# Mutating a nanobody against a PepSY domain

The target is a PepSY domain-containing protein from Sneathiella.

Target sequence: MYTKFMIIPFVAATTFSFSALASSVPPANSMALSDVLQSVERQFSPTYIDEVNWDDDGYWEVEYVDQYGSKREIKIDPITGDVRK

Starting nanobody, numbered sequentially along the chain: QVQLQESGGGLVQAGGSLKLSCTASGLTGFIGKPGWFRQIARKKREFVASISSSDGSTNYLDSVKGRFIISRDDAKNTLYLQMNSLKPEDTAVYYCAAYGVRVTPGSIKVRLYWGQGTQVTVSS

A model of the two together, with the target as the first chain:
């Protein structure tokens, strides 16, 4: 009943696996982006998440507004959901 | 282009009800926790309600809990806010917020988009 095969991350995995230089997609064994958002919401209880960016350093960069109105930036490991640093 | 269009605001007496709608164009569906915020003049926007796109769970500002009901219609890309038992303190501009995704080579960007706002005025 349960599938043992790797779960493909949503949306981005189909688009950019092939660029040799600056292109990137999350690794195939990454959390779904919706799960990354949920993890940030659970850990930090933000008023809202303003942006989430994937770029060439291999992490999700998350910008959120905290419960006091301050803007915060964090990096999330796409595999584990852990905050970098 | 992602655009959010709000409607349903207006003037209502205390104790009355309004239903707000927010229709998204340029989206293929909601992600994360789309929702509603409100802004009283010269204050920062405050959270009102959200609904999880993944499991449908809802979250509410304490002062509106039990009076406001967020819902969505995924086929219409529309969020709703049913506002019951309205109080003068609920007077504000109400904004919907939803995520859009932009994918370019080497980049994935997810950004929160806002509607234009709809005025809700509750008279005593």
């Amino acid at each position: 009943m349960y599938t043992k095969f790797m779960i493909i991350p949503f949306v981005a995995a189909t688009t950019f696996s092939f660029s040799a230089l600056a292109s990137s997609v999350p690794p195939a064994n990454s959390m779904a982006l919706s799960d990354v958002l949920q993890s940030v919401e659970r850990q930090f209880s933000p008023t809202y998440i303003d942006e989430v960016n994937w770029d060439d350093d291999g992490y999700w960069e998350v910008e959120y507004v905290d419960q006091y109105g301050s803007k915060r930036e964090i990096k999330i490991d796409p595999i584990t959901g852990d905050v970098r640093k | 282009q992602v655009q959010l269009q709000e409607s349903g605001g207006g003037l209502v007496q205390a104790g009355g009800s309004l239903k707000l709608s927010c229709t998204a164009s340029g989206l293929t569906g909601f992600i994360g926790k789309p929702g509603w915020f409100r802004q009283i003049a010269r204050k920062k926007r405050e959270f009102v309600a959200s609904i999880s796109s993944s499991d449908g769970s809802t979250n509410y500002l304490d002062s509106v809990k039990g009076r406001f009901i967020i819902s969505r219609d995924d086929a219409k890309n529309t969020l709703y806010l049913q506002m019951n038992s309205l109080k003068p303190e609920d007077t504000a501009v109400y904004y919907c917020a939803a995520y859009g995704v932009r994918v370019t080579p080497g980049s994935i960007k997810v950004r929160l988009y806002w509607g234009q706002g709809t005025q809700v005025t509750v008279s005593s």

Every complex described here is a computer model, and every binding outcome is predicted from those models rather than measured.

## 1. S50N and R111K

With S50N in CDR2 and R111K in CDR3, the candidate ranks higher than the starting design. Neither residue at position 50 makes steady contact. R111 only grazes target D50 and E51, whereas K111 packs against E51, keeping a positive charge beside this acidic patch. The pose shifts, and framework F37 gains contact with target T47. Either mutation could be responsible, and both enter the baseline.

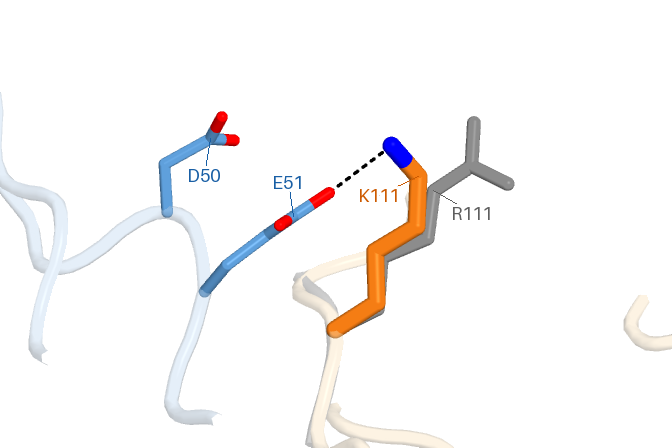
R111K beside target D50 and E51, with the old side chain in gray, the new one in orange and target residues in blue. Each close-up shows one of several predicted models, with close polar atoms joined by dashes; some don't hold up in repeat predictions, and the text doesn't count them.

## 2. V110D

V110D, in CDR3, sharply decreases predicted affinity. V110 packs on target V52 and pairs with it through a backbone hydrogen bond, as neighboring β-strands do. With aspartate, no reliable complex emerges. Burying a charge against a hydrophobic residue, near an already acidic strand, is probably too costly.

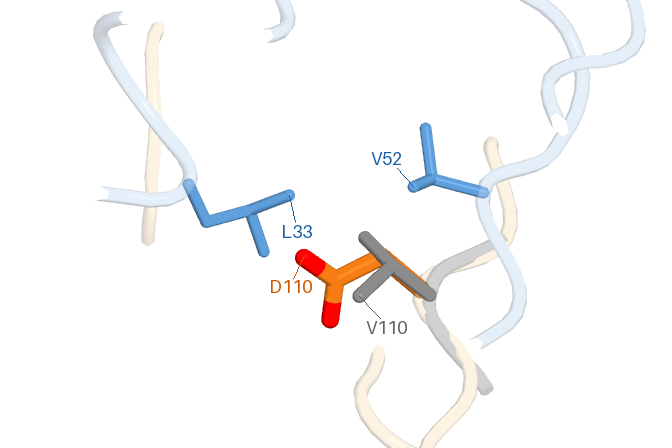
V110D with target L33 and V52.

## 3. K33T and I108Q

Combining K33T in CDR1 with I108Q in CDR3 is expected to reduce affinity. The salt bridge from K33 to target E41 becomes a hydrogen bond. I108 packs against target P26, W54 and W60; in a shifted pose, glutamine keeps the backbone bond to W54 but stops packing on it. A polar amide may suit these rings poorly, though the two mutations cannot be separated.

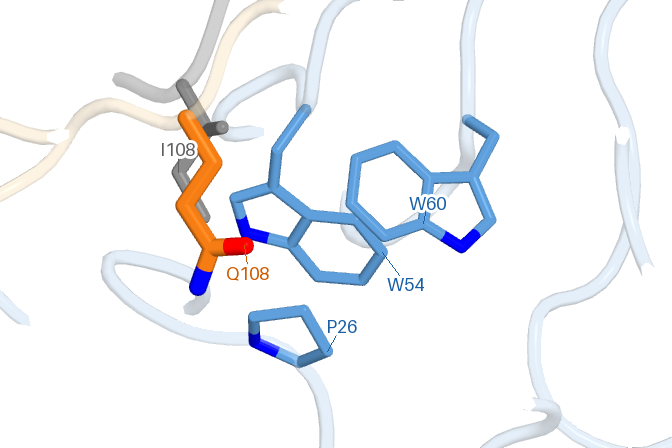
I108Q among target P26, W54 and W60.

## 4. Y99N and V110A

The predicted effect of the CDR3 mutations Y99N and V110A is negative. N99 retains the hydrogen bond to the backbone of target I49 and adds packing on L37, while A110 stays paired with target V52 and also touches L33. However, the pose moves, separating binder K33 from target E41 and binder I108 from target W54. These indirect losses may outweigh the gains.

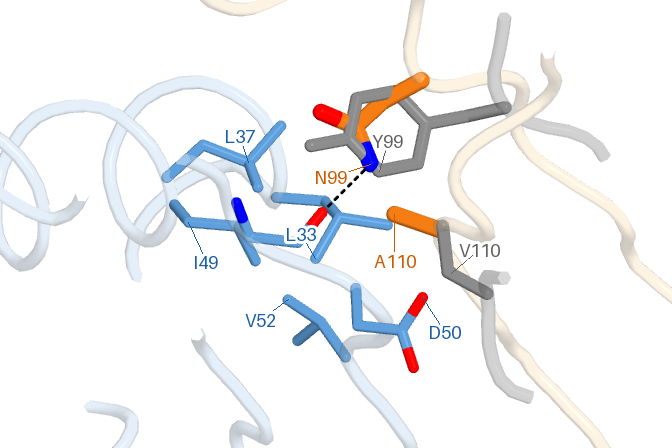
V110A and Y99N with target L33, L37, I49, D50 and V52.

## 5. G106N and I108V

A candidate carrying G106N and I108V in CDR3 ranks lower. Position 106 is marginal to the interface with either residue. V108 keeps the backbone bond to target W54 but, as the pose shifts, loses isoleucine's packing on P26, W54 and W60. Valine is one carbon shorter, so this site may need reach as well as hydrophobicity.

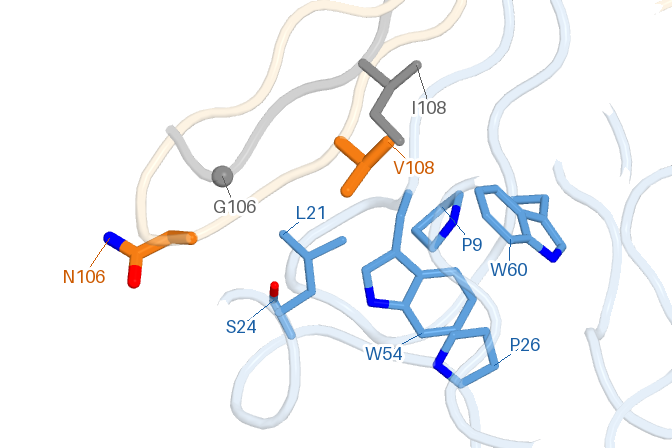
I108V and G106N near target S24, P26, W54 and W60.

## 6. K109H and L112N

Predicted affinity decreases with K109H and L112N, both in CDR3. H109 hydrogen-bonds to and packs on target N53, which lysine only brushed. L112 lies against target Y48 and D50, with a backbone bond to D50; asparagine keeps the D50 contacts but gives up Y48. The pose shifts and binder I108 leaves target W54, so the new polar contact apparently cannot repay the lost packing.

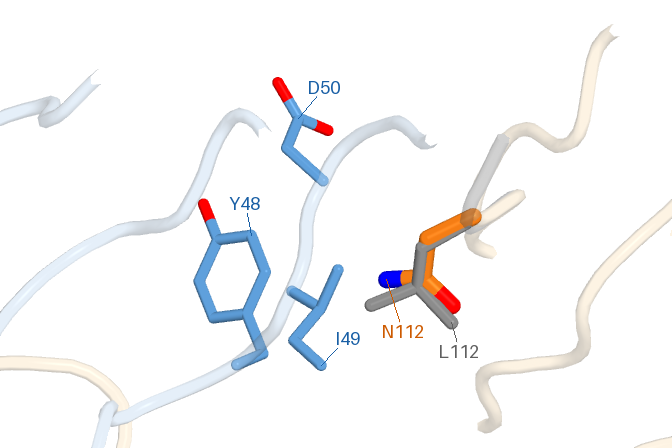
L112N near target Y48, I49 and D50, with the old binder superimposed on the new pose.

## 7. G32L and G106W

G32L in CDR1, together with G106W in CDR3, is expected to enhance affinity. Leucine packs on S34 and L37 of a target helix that glycine scarcely reaches, while W106 only skims target W54. Covering the hydrophobic L37 is a plausible source of the gain, although neither mutation is tested alone. Both join the baseline.

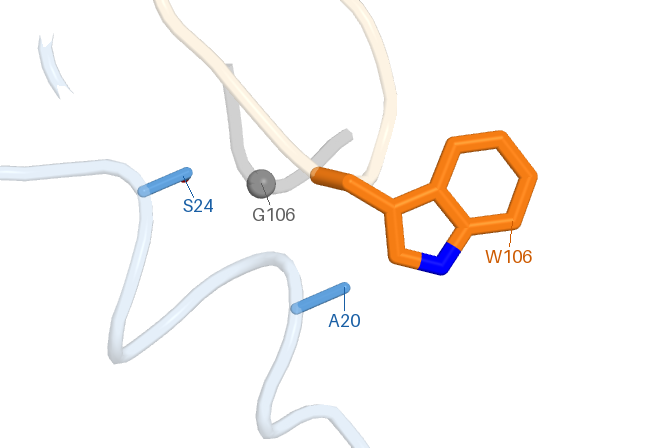
G106W near target A20 and S24.

## 8. P105Y and L112N

Pairing P105Y with L112N in CDR3 makes the candidate rank far lower. Neither proline nor tyrosine at 105 has much contact with the target. N112 again gives up target Y48, and binder I108 again loses packing on target W54. The repetition casts suspicion on asparagine, though removing proline could also loosen the loop.

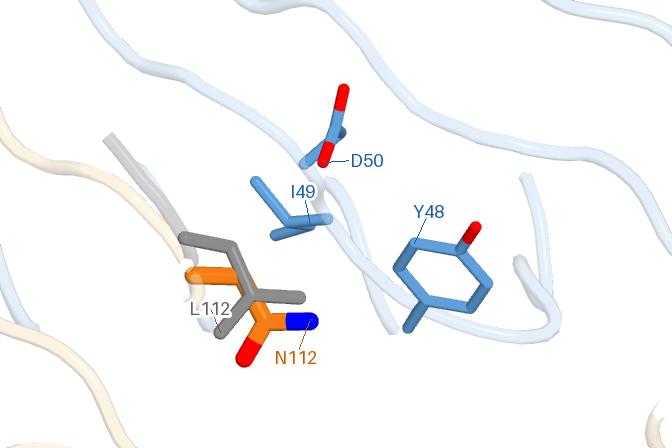
L112N beside target Y48, I49 and D50.

## 9. S107L and L112F

The CDR3 pair S107L and L112F has a strongly negative predicted effect. Position 107 remains peripheral, and F112 preserves leucine's contacts with target Y48 and D50. Yet the pose shifts, and framework F37 and K44 lose their packing on target Y48 and Y68, respectively. The larger ring may crowd the framework away, suggesting that shape matters at 112.

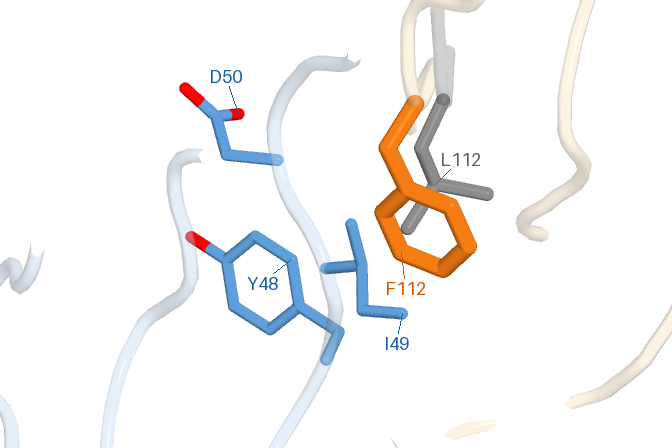
L112F near target Y48, I49 and D50, with the old binder overlaid on the new pose.

## 10. L32G and K111L

Reverting CDR1 with L32G while introducing K111L in CDR3 greatly decreases predicted affinity. Glycine surrenders the packing on target S34 and L37. L111 packs on target E51, which lysine only lightly touches in this baseline, but offers no charge to complement it. Binder I108 also slips off target W54. Any of these changes might contribute.

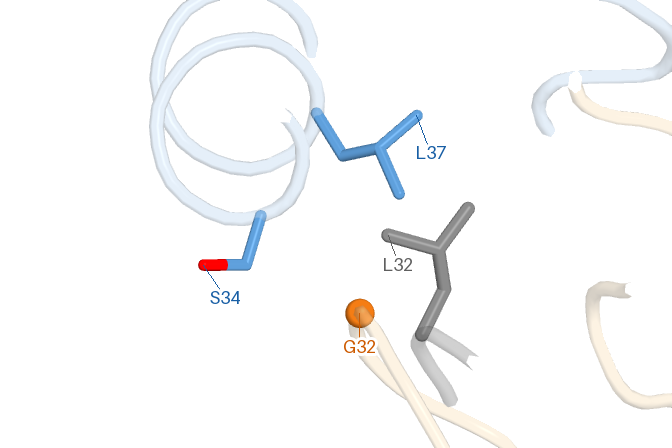
L32G with target S34 and L37.

## 11. L32G, K33L and V103Y

With L32G and K33L in CDR1 and V103Y in CDR3, the candidate ranks higher. Position 32 again loses its packing, but binder L33 now lies against target L37, Q38 and E41, where lysine only grazed E41. In CDR2, N50 gains a hydrogen bond to target E41, and S54 to target S34. Position 103 has no steady contact before or after. A leucine covering the helix from 33 plausibly makes one at 32 unnecessary. All three mutations pass into the baseline.

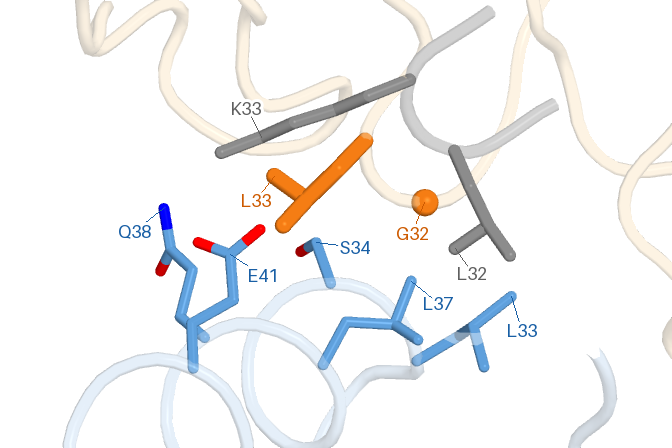
L32G and K33L along target L33, S34, L37, Q38 and E41.

## 12. W106S and L112K

W106S and L112K, both in CDR3, are expected to reduce affinity substantially. The model finds no dependable binding arrangement, so there are no new contacts to inspect. W106 hardly touches the target, whereas L112 packs on target Y48 and D50. Placing a charge at that packing site is the likelier problem, even with acidic D50 nearby.

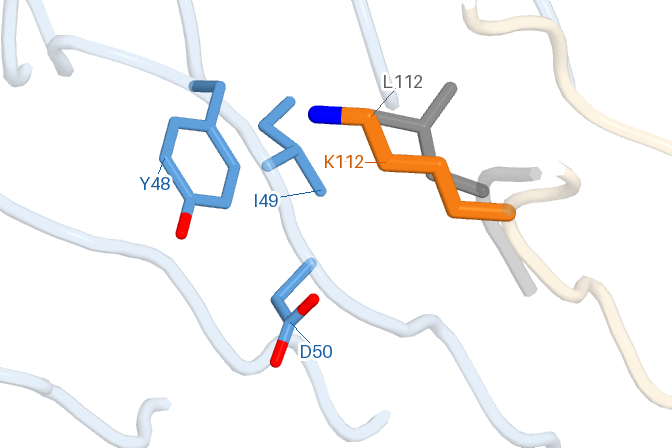
L112K with target Y48, I49 and D50.

## 13. N50K, S57E and W106Y

Predicted affinity decreases steeply with N50K and S57E in CDR2 and W106Y in CDR3. K50 turns the hydrogen bond with target E41 into a salt bridge, but E57 loses serine's hydrogen bond to target Q38. Binder K111 also loses a salt bridge to target E51, while position 106 still just brushes target S24. Small neutral residues may fit this helix better than long charged ones.

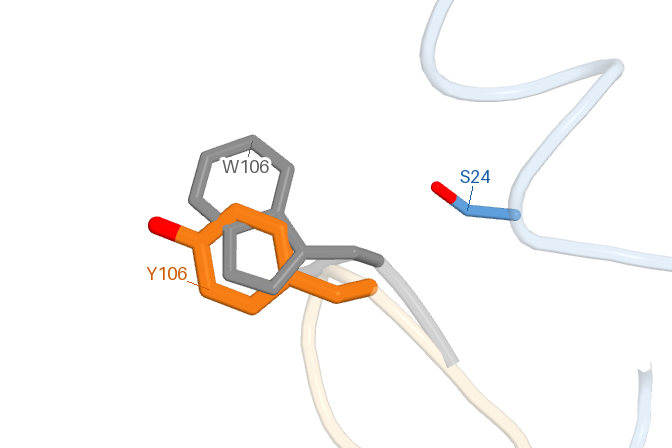
W106Y near target S24.

## 14. K109R and L112V

This candidate, with K109R and L112V in CDR3, ranks much lower. Arginine improves on lysine's faint contacts, forming a salt bridge with target E51 and a hydrogen bond with N53. However, the pose shifts, binder K111 loses its own bridge to E51, and the shorter V112 no longer reaches target Y48. As with histidine at 109, losses at 112 may mask any benefit.

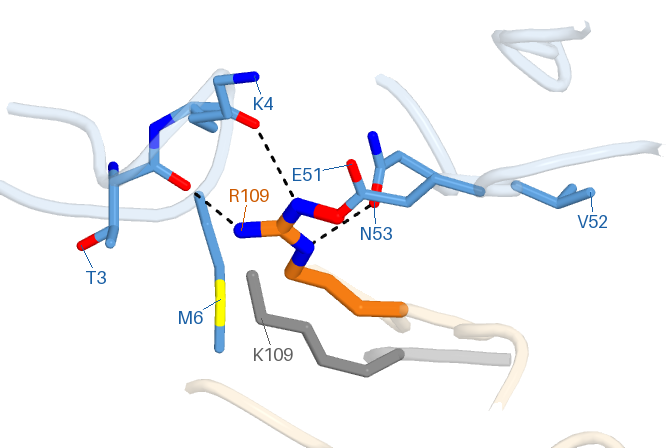
K109R with target residues including E51, V52 and N53.

## 15. V110A

On its own, V110A in CDR3 has a negative predicted effect. Alanine keeps the backbone bond to target V52 and the contact with target L33, but stops packing on V52. Binder I108 also loses packing on target W54. Valine's branched side chain probably fills this hydrophobic spot better and helps keep the strand seated.

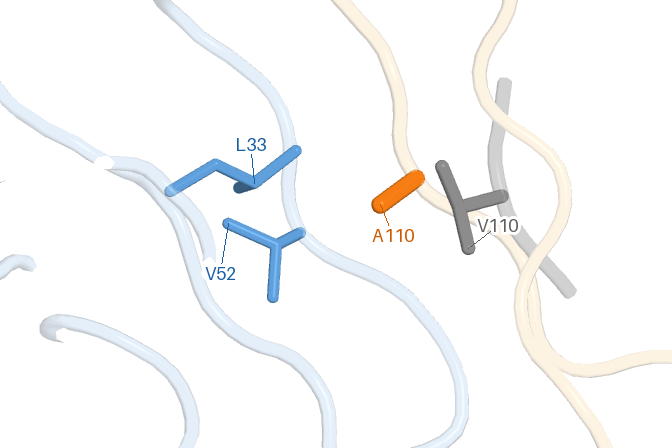
V110A beside target L33 and V52.

## 16. S52K and Y99A

S52K in CDR2 with Y99A in CDR3 is expected to reduce affinity severely. No trustworthy pose results. In the baseline, S52 sits close to target S34 and Q38, while Y99 packs on target L37 and hydrogen-bonds to the backbone of I49. Alanine cannot supply that side-chain chemistry, and lysine may crowd the helix.

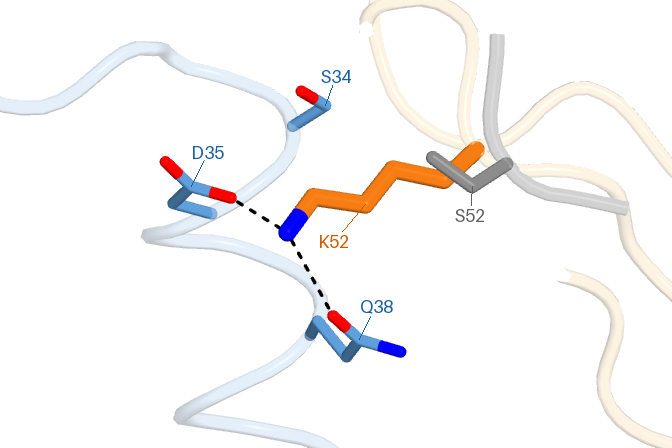
S52K near target S34, D35 and Q38.

## 17. I31P

I31P, in CDR1, increases predicted affinity. Isoleucine packs on target L33, whereas proline makes no steady contact, and binder K111 loses its salt bridge to target E51. The contacts therefore do not explain the gain; proline may stiffen CDR1 in a useful shape. The mutation is added to the baseline.

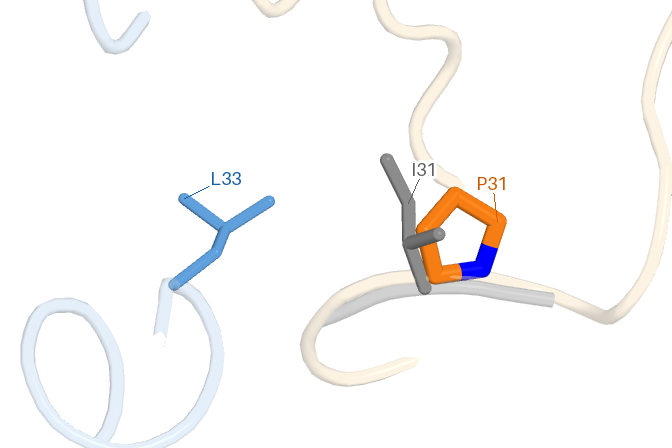
I31P near target L33.

## 18. G32N and N59T

Adding G32N in CDR1 and N59T in CDR2 makes the candidate rank far lower. Both original residues touch the target helix only lightly, and neither replacement has steady contact. The pose shifts, pulling binder L33 off target L37 and Q38 and breaking the hydrogen bond from binder N50 to target E41. The damage seems indirect, perhaps through altered loop shape.

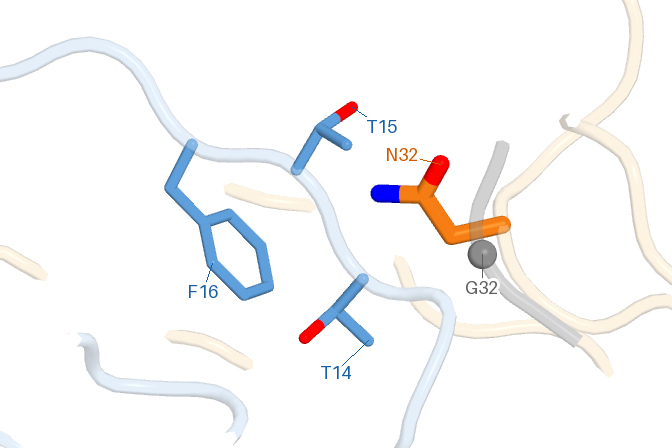
G32N with target T14, T15 and F16, with the old binder superimposed on the new pose.

## The final design and what the target favors

The best design is candidate 17, which carries I31P, K33L, S50N, V103Y, G106W and R111K. It ranks far higher than the start, and its modeled interface is confident.

Final sequence: QVQLQESGGGLVQAGGSLKLSCTASGLTGFPGLPGWFRQIARKKREFVANISSSDGSTNYLDSVKGRFIISRDDAKNTLYLQMNSLKPEDTAVYYCAAYGVRYTPWSIKVKLYWGQGTQVTVSS

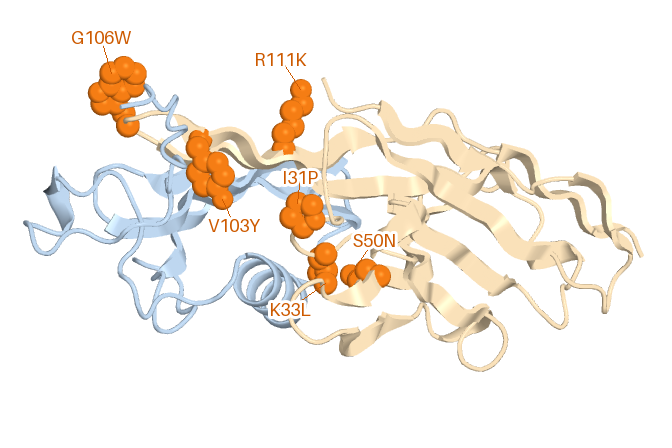
The whole final complex, with the target in pale blue, the binder in pale orange and side chains that differ from the start as orange spheres.

The predictions favor a CDR3 strand whose positions 108, 110 and 112 pair with the backbone of target W54, V52 and D50. Each prefers a well-fitted aliphatic side chain: isoleucine at 108 against target P26, W54 and W60; valine at 110 against target L33 and V52; and leucine at 112 against target Y48, which framework F37 and W114 also cover. The evidence is cleanest at 110, where the mutations are tested alone.

On the target helix, the models favor binder L33 and Y99 over L37, with the tyrosine also bonding to the backbone of target I49. Small neutral CDR2 residues supply hydrogen bonds: N50 to target E41, S52 and S54 to target S34, and S57 to target Q38. Proline is favored at binder position 31 despite having no steady contact.

The predictions argue against polar, charged, shorter or bulkier replacements at binder positions 108, 110 and 112, and against long charged residues in CDR2. Although the target surface is acidic, an added salt bridge does not rescue candidates that give up packing or hydrogen bonds elsewhere.